Mutating a nanobody against acylphosphatase

The target is an acylphosphatase from Planctomycetota: MERRRVLYAGRVQGVGFRYTAERLAGAYPISGYVKNLADGRVELEAQGMGSDLDAFVDRLGLEMGGKIASATRSDLPVREGESGFEIRY

The starting nanobody, numbered sequentially along its chain: QLQLVESGGGLVQAGGSLRLSCTASGFSLRYGWFRQGPGKEREFVASILVNINYKYYADSVKGRFTISRDNAKNTLYLQMNSLKSEDTAVYYCAAKELPRPVRITDPEAYDYWGKGTRVTVSS

Backbone model:
């Protein structure tokens, strides 16, 4: 069980990024959120087994790669009691 | 079938630097570097998710090694600084074509492999 933050930069707001992330997250046993940041980036936090998180990140990169210029990962403490993956505003 | 060819290996003194190259015959989703020391299992070094420049490193090389890619040349690099005797190994380039639920640090996550380039770090 791991928790990761990924900050996505590029043409990532207003292009269906958060909707795509939520849809793809539904295929994996992961929890977390995706949110637009005021600086134009998208913040994604995801929690689950490392193998599922790696597949999710690869899948999202495959589907949205044309919009993403770069992504930066950081590791976070696991949150207890979190379920589901949601869009935050 | 994707082909991967490594180069740049050699003999170097501890504290020194080397840059490894890996030329790919086509596109892949994710590339990685692995290494295998004498009598050891193949271990993860670094990876890059190419189209979004997303990098990850093993703790043992973090801060000393840098993975990068030249998209125009279809070439993956591993810059190795502050080399230690423990870095002695055959270094392999690997590529992952499709997402699947296997950790990117696991050799089984990767579909294509080069034949390796030898790095020897002398004390």
């Amino acid at each position: 069980m791991e928790r990761r933050r990924v900050l996505y930069a590029g043409r990532v707001q207003g292009v269906g990024f958060r909707y795509t992330a939520e849809r793809l997250a539904g295929a994996y046993p992961i929890s977390g959120y995706v949110k637009n940041l005021a600086d134009g980036r998208v913040e994604l936090e995801a929690q689950g087994m490392g193998s599922d998180l790696d597949a999710f990140v690869d899948r999202l990169g495959l589907e949205m790669g044309g919009k993403i210029a770069s992504a930066t990962r950081s590791d976070l403490p696991v949150r207890e009691g979190e379920s589901g993956f949601e869009i935050r505003y | 079938q994707l082909q991967l060819v490594e180069s740049g290996g050699g003999l170097v003194q501890a504290g020194g630097s080397l840059r490894l190259s890996c030329t790919a015959s086509g596109f892949s989703l994710r590339y990685g570097w692995f290494r295998q020391g004498p009598g050891k299992e193949r271990e993860f070094v670094a990876s890059i998710l190419v189209n979004i420049n997303y990098k990850y490193y093993a703790d043992s090389v973090k801060g000393r090694f840098t993975i990068s890619r030249d998209n125009a040349k279809n070439t993956l690099y591993l810059q190795m600084n502050s080399l230690k005797s423990e870095d002695t190994a055959v270094y392999y380039c690997a590529a992952k074509e499709l997402p699947r639920p296997v950790r990117i640090t696991d050799p089984e996550a990767y579909d294509y492999w080069g034949k390796g380039t030898r790095v020897t770090v002398s004390s």

All structures and binding outcomes here are computed predictions, and none has been tested by experiment.

1. N51->F + R100->M + I104->H makes predicted binding far weaker than in the starting design, which remains the parent. In the parent, binder N51 hydrogen-bonds to the backbone of target G61, and binder I104 rests against target D54. Phenylalanine cannot make that side-chain bond, but the variant has no reliable modelled placement, so the cause stays open.

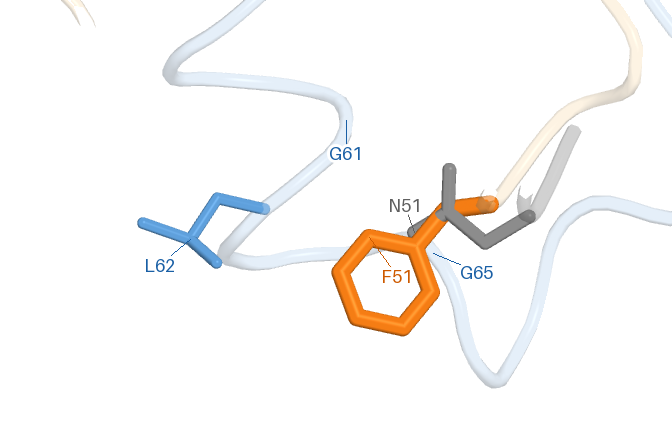
N51->F beside target G61, L62 and G65, with the old side chain gray, the new one orange and target residues blue. Dashes in these pictures mark polar contacts in a single prediction; the description keeps to bonds found in a majority of the models.

2. With R30->K + P101->R, predicted affinity falls. Binder K30 keeps the salt bridge to target D58, and R101 reaches target A27, Y28 and D52. However, binder L29 and L49 lose their packing on target D58, and L49 also leaves target V57. These losses may outweigh the new contacts.

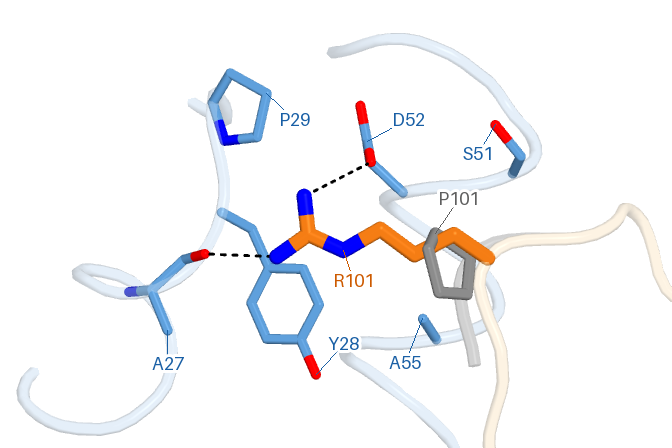
P101->R with target A27, Y28 and D52.

3. Y54->G + I104->F ranks far worse, and no dependable complex emerges. In the parent, the ring of binder Y54 lies against target V57, A71 and R73. Glycine removes that whole surface, a plausible cause, although the bulkier residue at binder 104 may contribute.

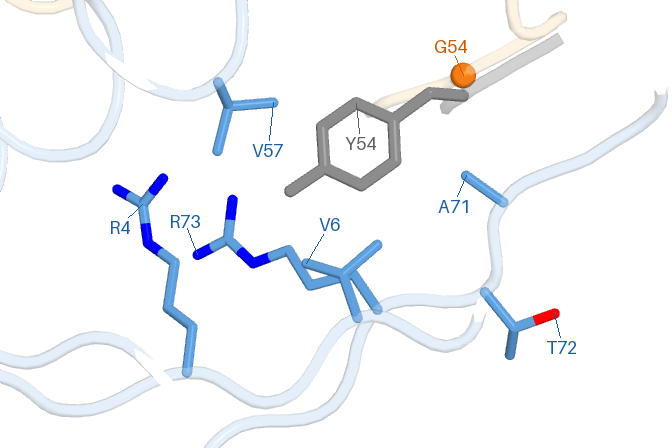
Y54->G with target V57, A71 and R73.

4. I52->S + P99->Y sharply decreases predicted affinity and leaves the binding mode uncertain. The parent's I52 nestles against target G61 and I68, and its P99 against target D58, R59 and L62. Serine offers less nonpolar surface, while tyrosine may be too large for the proline's place.

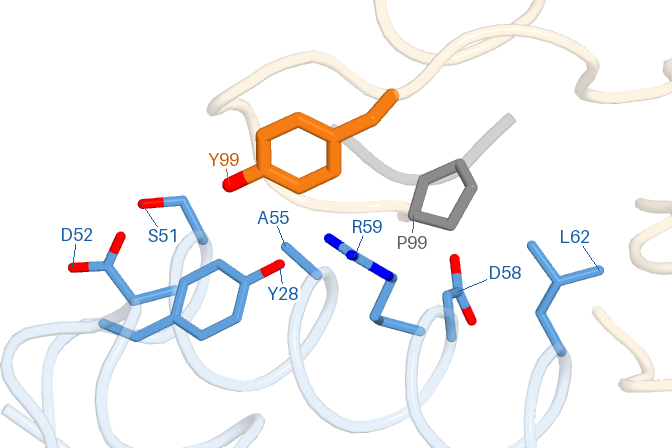
P99->Y laid onto the parent's pose, near target D58, R59 and L62.

5. For N53->Y + K96->R + R100->K, predicted affinity is lower. Binder R96 preserves the salt bridge to target D58, and positions 53 and 100 only graze the target before and after. Binder L29 loses contact with target D58, but little else explains the decline.

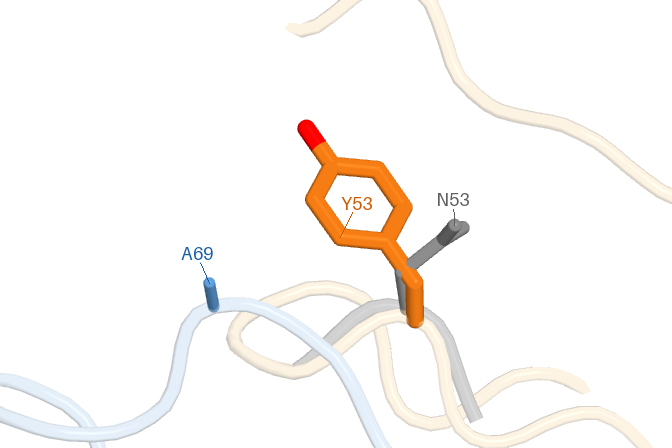
N53->Y near target A69.

6. R30->K + I104->A ranks better and becomes the parent. Binder K30 still pairs with target D58. A104 gives up the isoleucine's packing on target D54 but keeps the hydrogen bond, which comes from the binder's backbone. A small side chain may fit more easily here, though no gained contact shows this. Binder L29 again leaves target D58, so that loss alone need not sink a design.

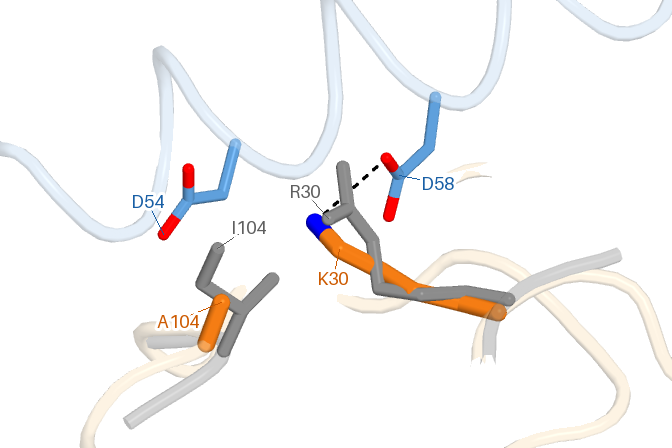
I104->A and R30->K with target D54 and D58.

7. After N53->S + R100->Y + V102->L, predicted binding is much weaker. The parent's N53 sits against target S70, while its R100 and V102 only skim the surface around target S51. The variant cannot be placed with confidence, and these modest contacts do not explain so large a drop.

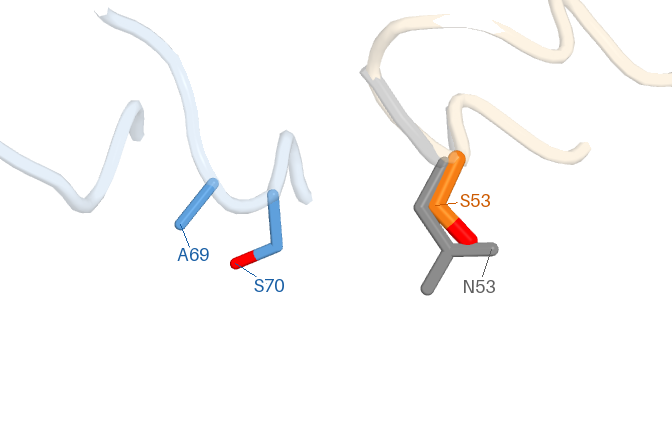
N53->S beside target A69 and S70.

8. I52->N + Y56->H + K96->Y ranks far worse. Binder N52 retains the backbone hydrogen bond with target A71 but leaves target G61, and Y96 merely leans on target D58 where lysine formed a salt bridge. Losing nonpolar surface and a charge partner probably costs more than new hydrogen bonds to target R73 and R4 return.

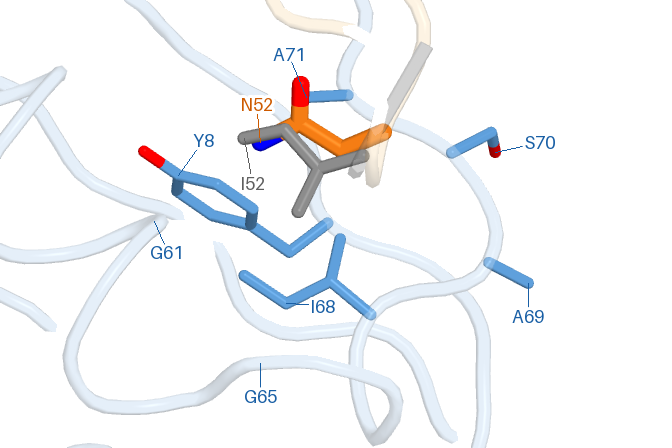
I52->N among target G61, I68 and A71.

9. With L49->N + P101->R, predicted affinity rises, and both mutations carry forward. Binder N49 trades packing on target V57 and D58 for a hydrogen bond to D58, and binder L29 regains its contact there. Where proline hardly reached the target, R101 forms a salt bridge with D52, lies against Y28 and hydrogen-bonds to the backbone of A27. It did the same in step 2, so its value seems to depend on context, perhaps on binder N49 or A104.

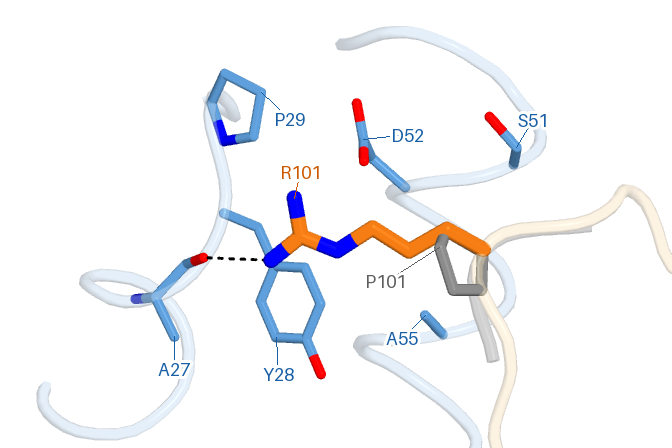
P101->R near target A27, Y28, D52 and A55.

10. N51->L + K55->I + K96->R increases predicted affinity, giving a new parent. Binder L51 exchanges a hydrogen bond to target G61 for packing on target L62 and G65, a patch that should suit a nonpolar side chain. Binder I55 makes no lasting contact, and R96 keeps the bridge to target D58. Leucine is the likeliest contributor, but it is not tested alone.

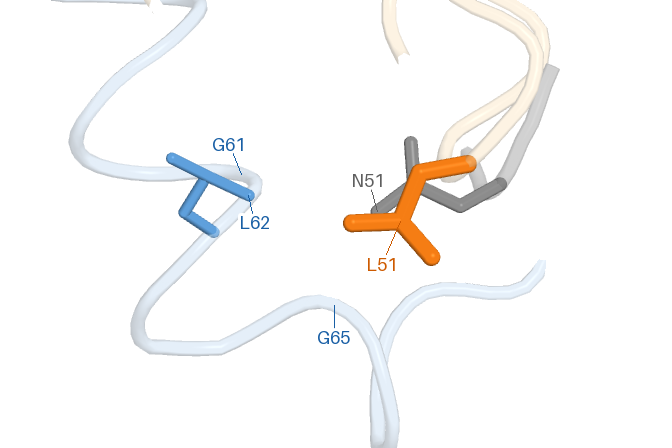
N51->L with target G61, L62 and G65.

11. Under Y56->K + R100->V, predicted affinity falls steeply, with no trustworthy bound structure. The parent's Y56 rests on target R73, so lysine would put one positive charge near another. Valine also removes a charge from binder 100, close to an acidic stretch of the target. Either could hurt.

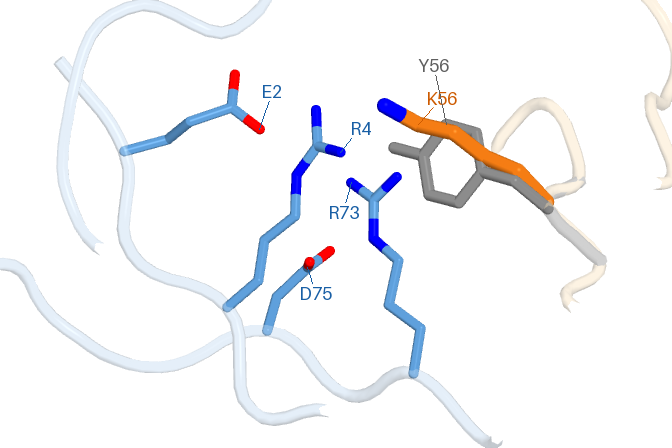
Y56->K laid onto the parent's pose, near target E2, R4, R73 and D75.

12. L29->N + Y54->W + R100->F makes predicted binding far weaker, and the nanobody finds no convincing position. In the parent, L29 covers target D58 and L62, while Y54 hydrogen-bonds to target R4 and fits among target V6, V57, A71 and R73. Tryptophan lacks the hydroxyl and may crowd this site, though the other mutations could share the blame.

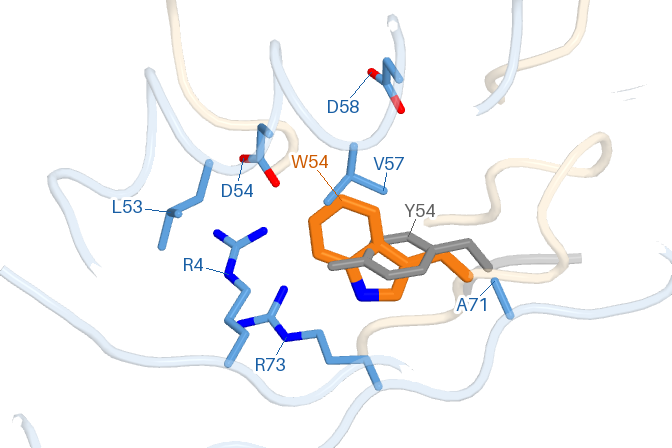
Y54->W laid onto the parent's pose, among target R4, V57, A71 and R73.

13. S28->A + I55->K + A104->S leaves predicted affinity about the same, so the parent stays. Binder 28 has no stable contact, K55 only brushes the target, and S104 keeps the backbone bond to target D54. These positions appear to tolerate such changes.

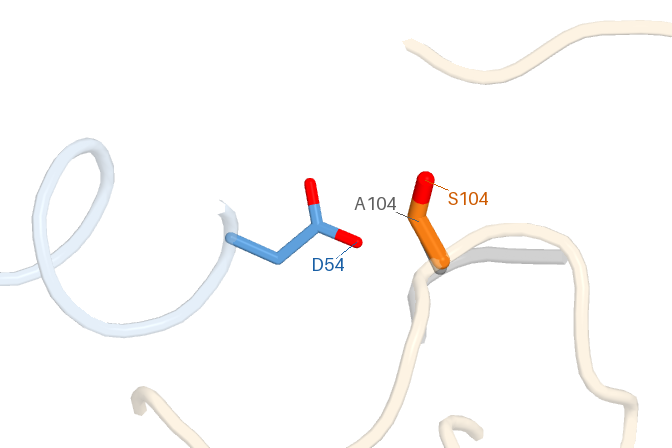
A104->S beside target D54.

14. N53->Y + R96->N ranks far worse. Binder Y53 loses the asparagine's contact with target S70, and the short, neutral N96 no longer reaches target D58. As in step 8, a large drop accompanies loss of this salt bridge, which suggests that it matters.

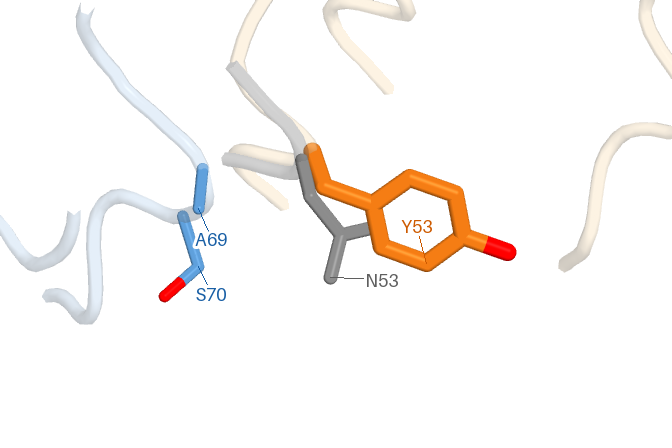
N53->Y with target A69 and S70.

15. For R100->H + R103->K, predicted affinity is much lower. Binder K103 keeps the salt bridge to target E2 and the packing on target G50 and S51, while position 100 stays peripheral. Binder L51 slips off target G65, but the contacts hardly account for the size of the loss.

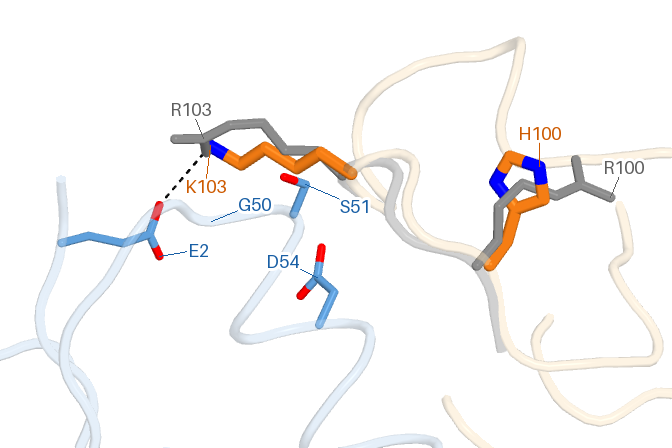
R103->K and R100->H with target E2, G50, S51 and D54.

16. With N49->Q + R101->P + E108->D, predicted affinity decreases greatly. The longer binder Q49 loses the hydrogen bond to target D58, and P101 gives up the arginine's hold on target A27, Y28 and D52. Binder L51 also leaves target G65. Since binder 108 has no persistent contact, the other two mutations are the likelier causes.

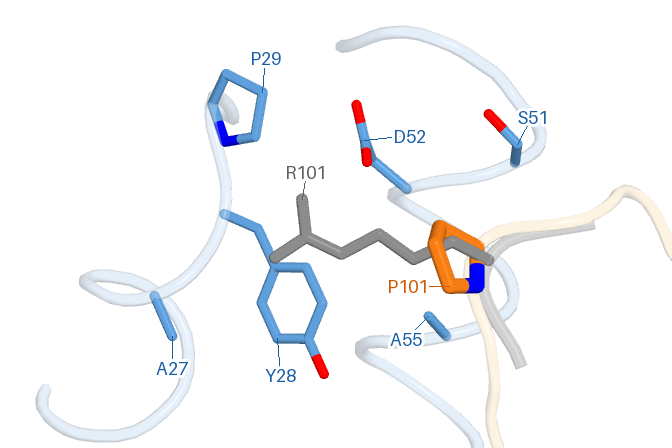
R101->P near target A27, Y28 and D52.

17. V102->Y + A104->H makes predicted binding much weaker. Binder 102 remains marginal, while H104 adds packing on target D54 and a hydrogen bond to target D58. Meanwhile binder R96 loses its salt bridge to that same aspartate, so histidine may displace a more valuable partner.

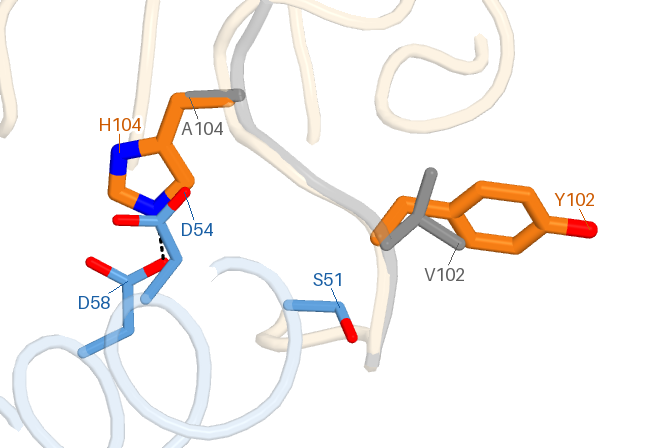
A104->H and V102->Y with target S51, D54 and D58.

The best design comes from step 10 and ranks far better than the start. It carries R30->K + L49->N + N51->L + K55->I + K96->R + P101->R + I104->A, and its interface is predicted with confidence.

Its sequence is: QLQLVESGGGLVQAGGSLRLSCTASGFSLKYGWFRQGPGKEREFVASINVLINYIYYADSVKGRFTISRDNAKNTLYLQMNSLKSEDTAVYYCAARELPRRVRATDPEAYDYWGKGTRVTVSS

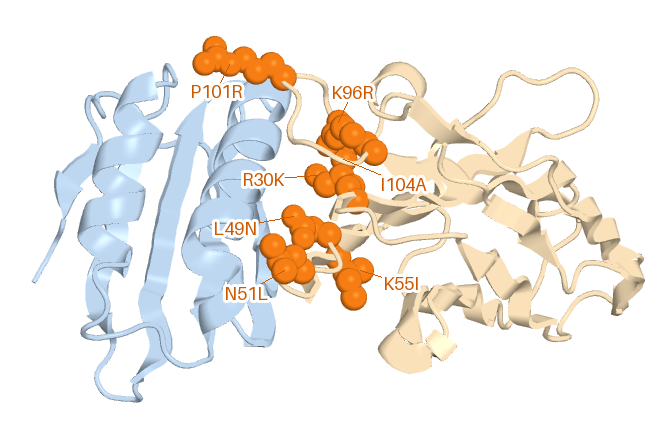
The final complex, with the target pale blue, the binder pale orange and side chains that differ from the start as orange spheres.

The predictions favor a binder that surrounds target D58 with positive and polar groups: lysine or arginine at binder 30 and 96, and asparagine at 49. Binder R101 and R103 extend the charge pairing to target D52 and E2. At binder 104, the backbone bonds to target D54, and a small alanine or serine is enough.

Around these charges, the favored design packs closely. Binder L29, L51 and P99 meet target L62, and binder I52 lies on target G61 and I68 while pairing its backbone with target A71. Binder Y54 and Y56 cover target R73, with Y54 also reaching target V57 and R4.

The predictions disfavor variants that neutralize binder 96, put aromatic rings at 99 or 104, make 52 polar, or replace Y54 or Y56. Every variant that replaces binder R100 also ranks worse, despite its slight contact. Because the mutations always come in groups, each of these single-position preferences remains an inference.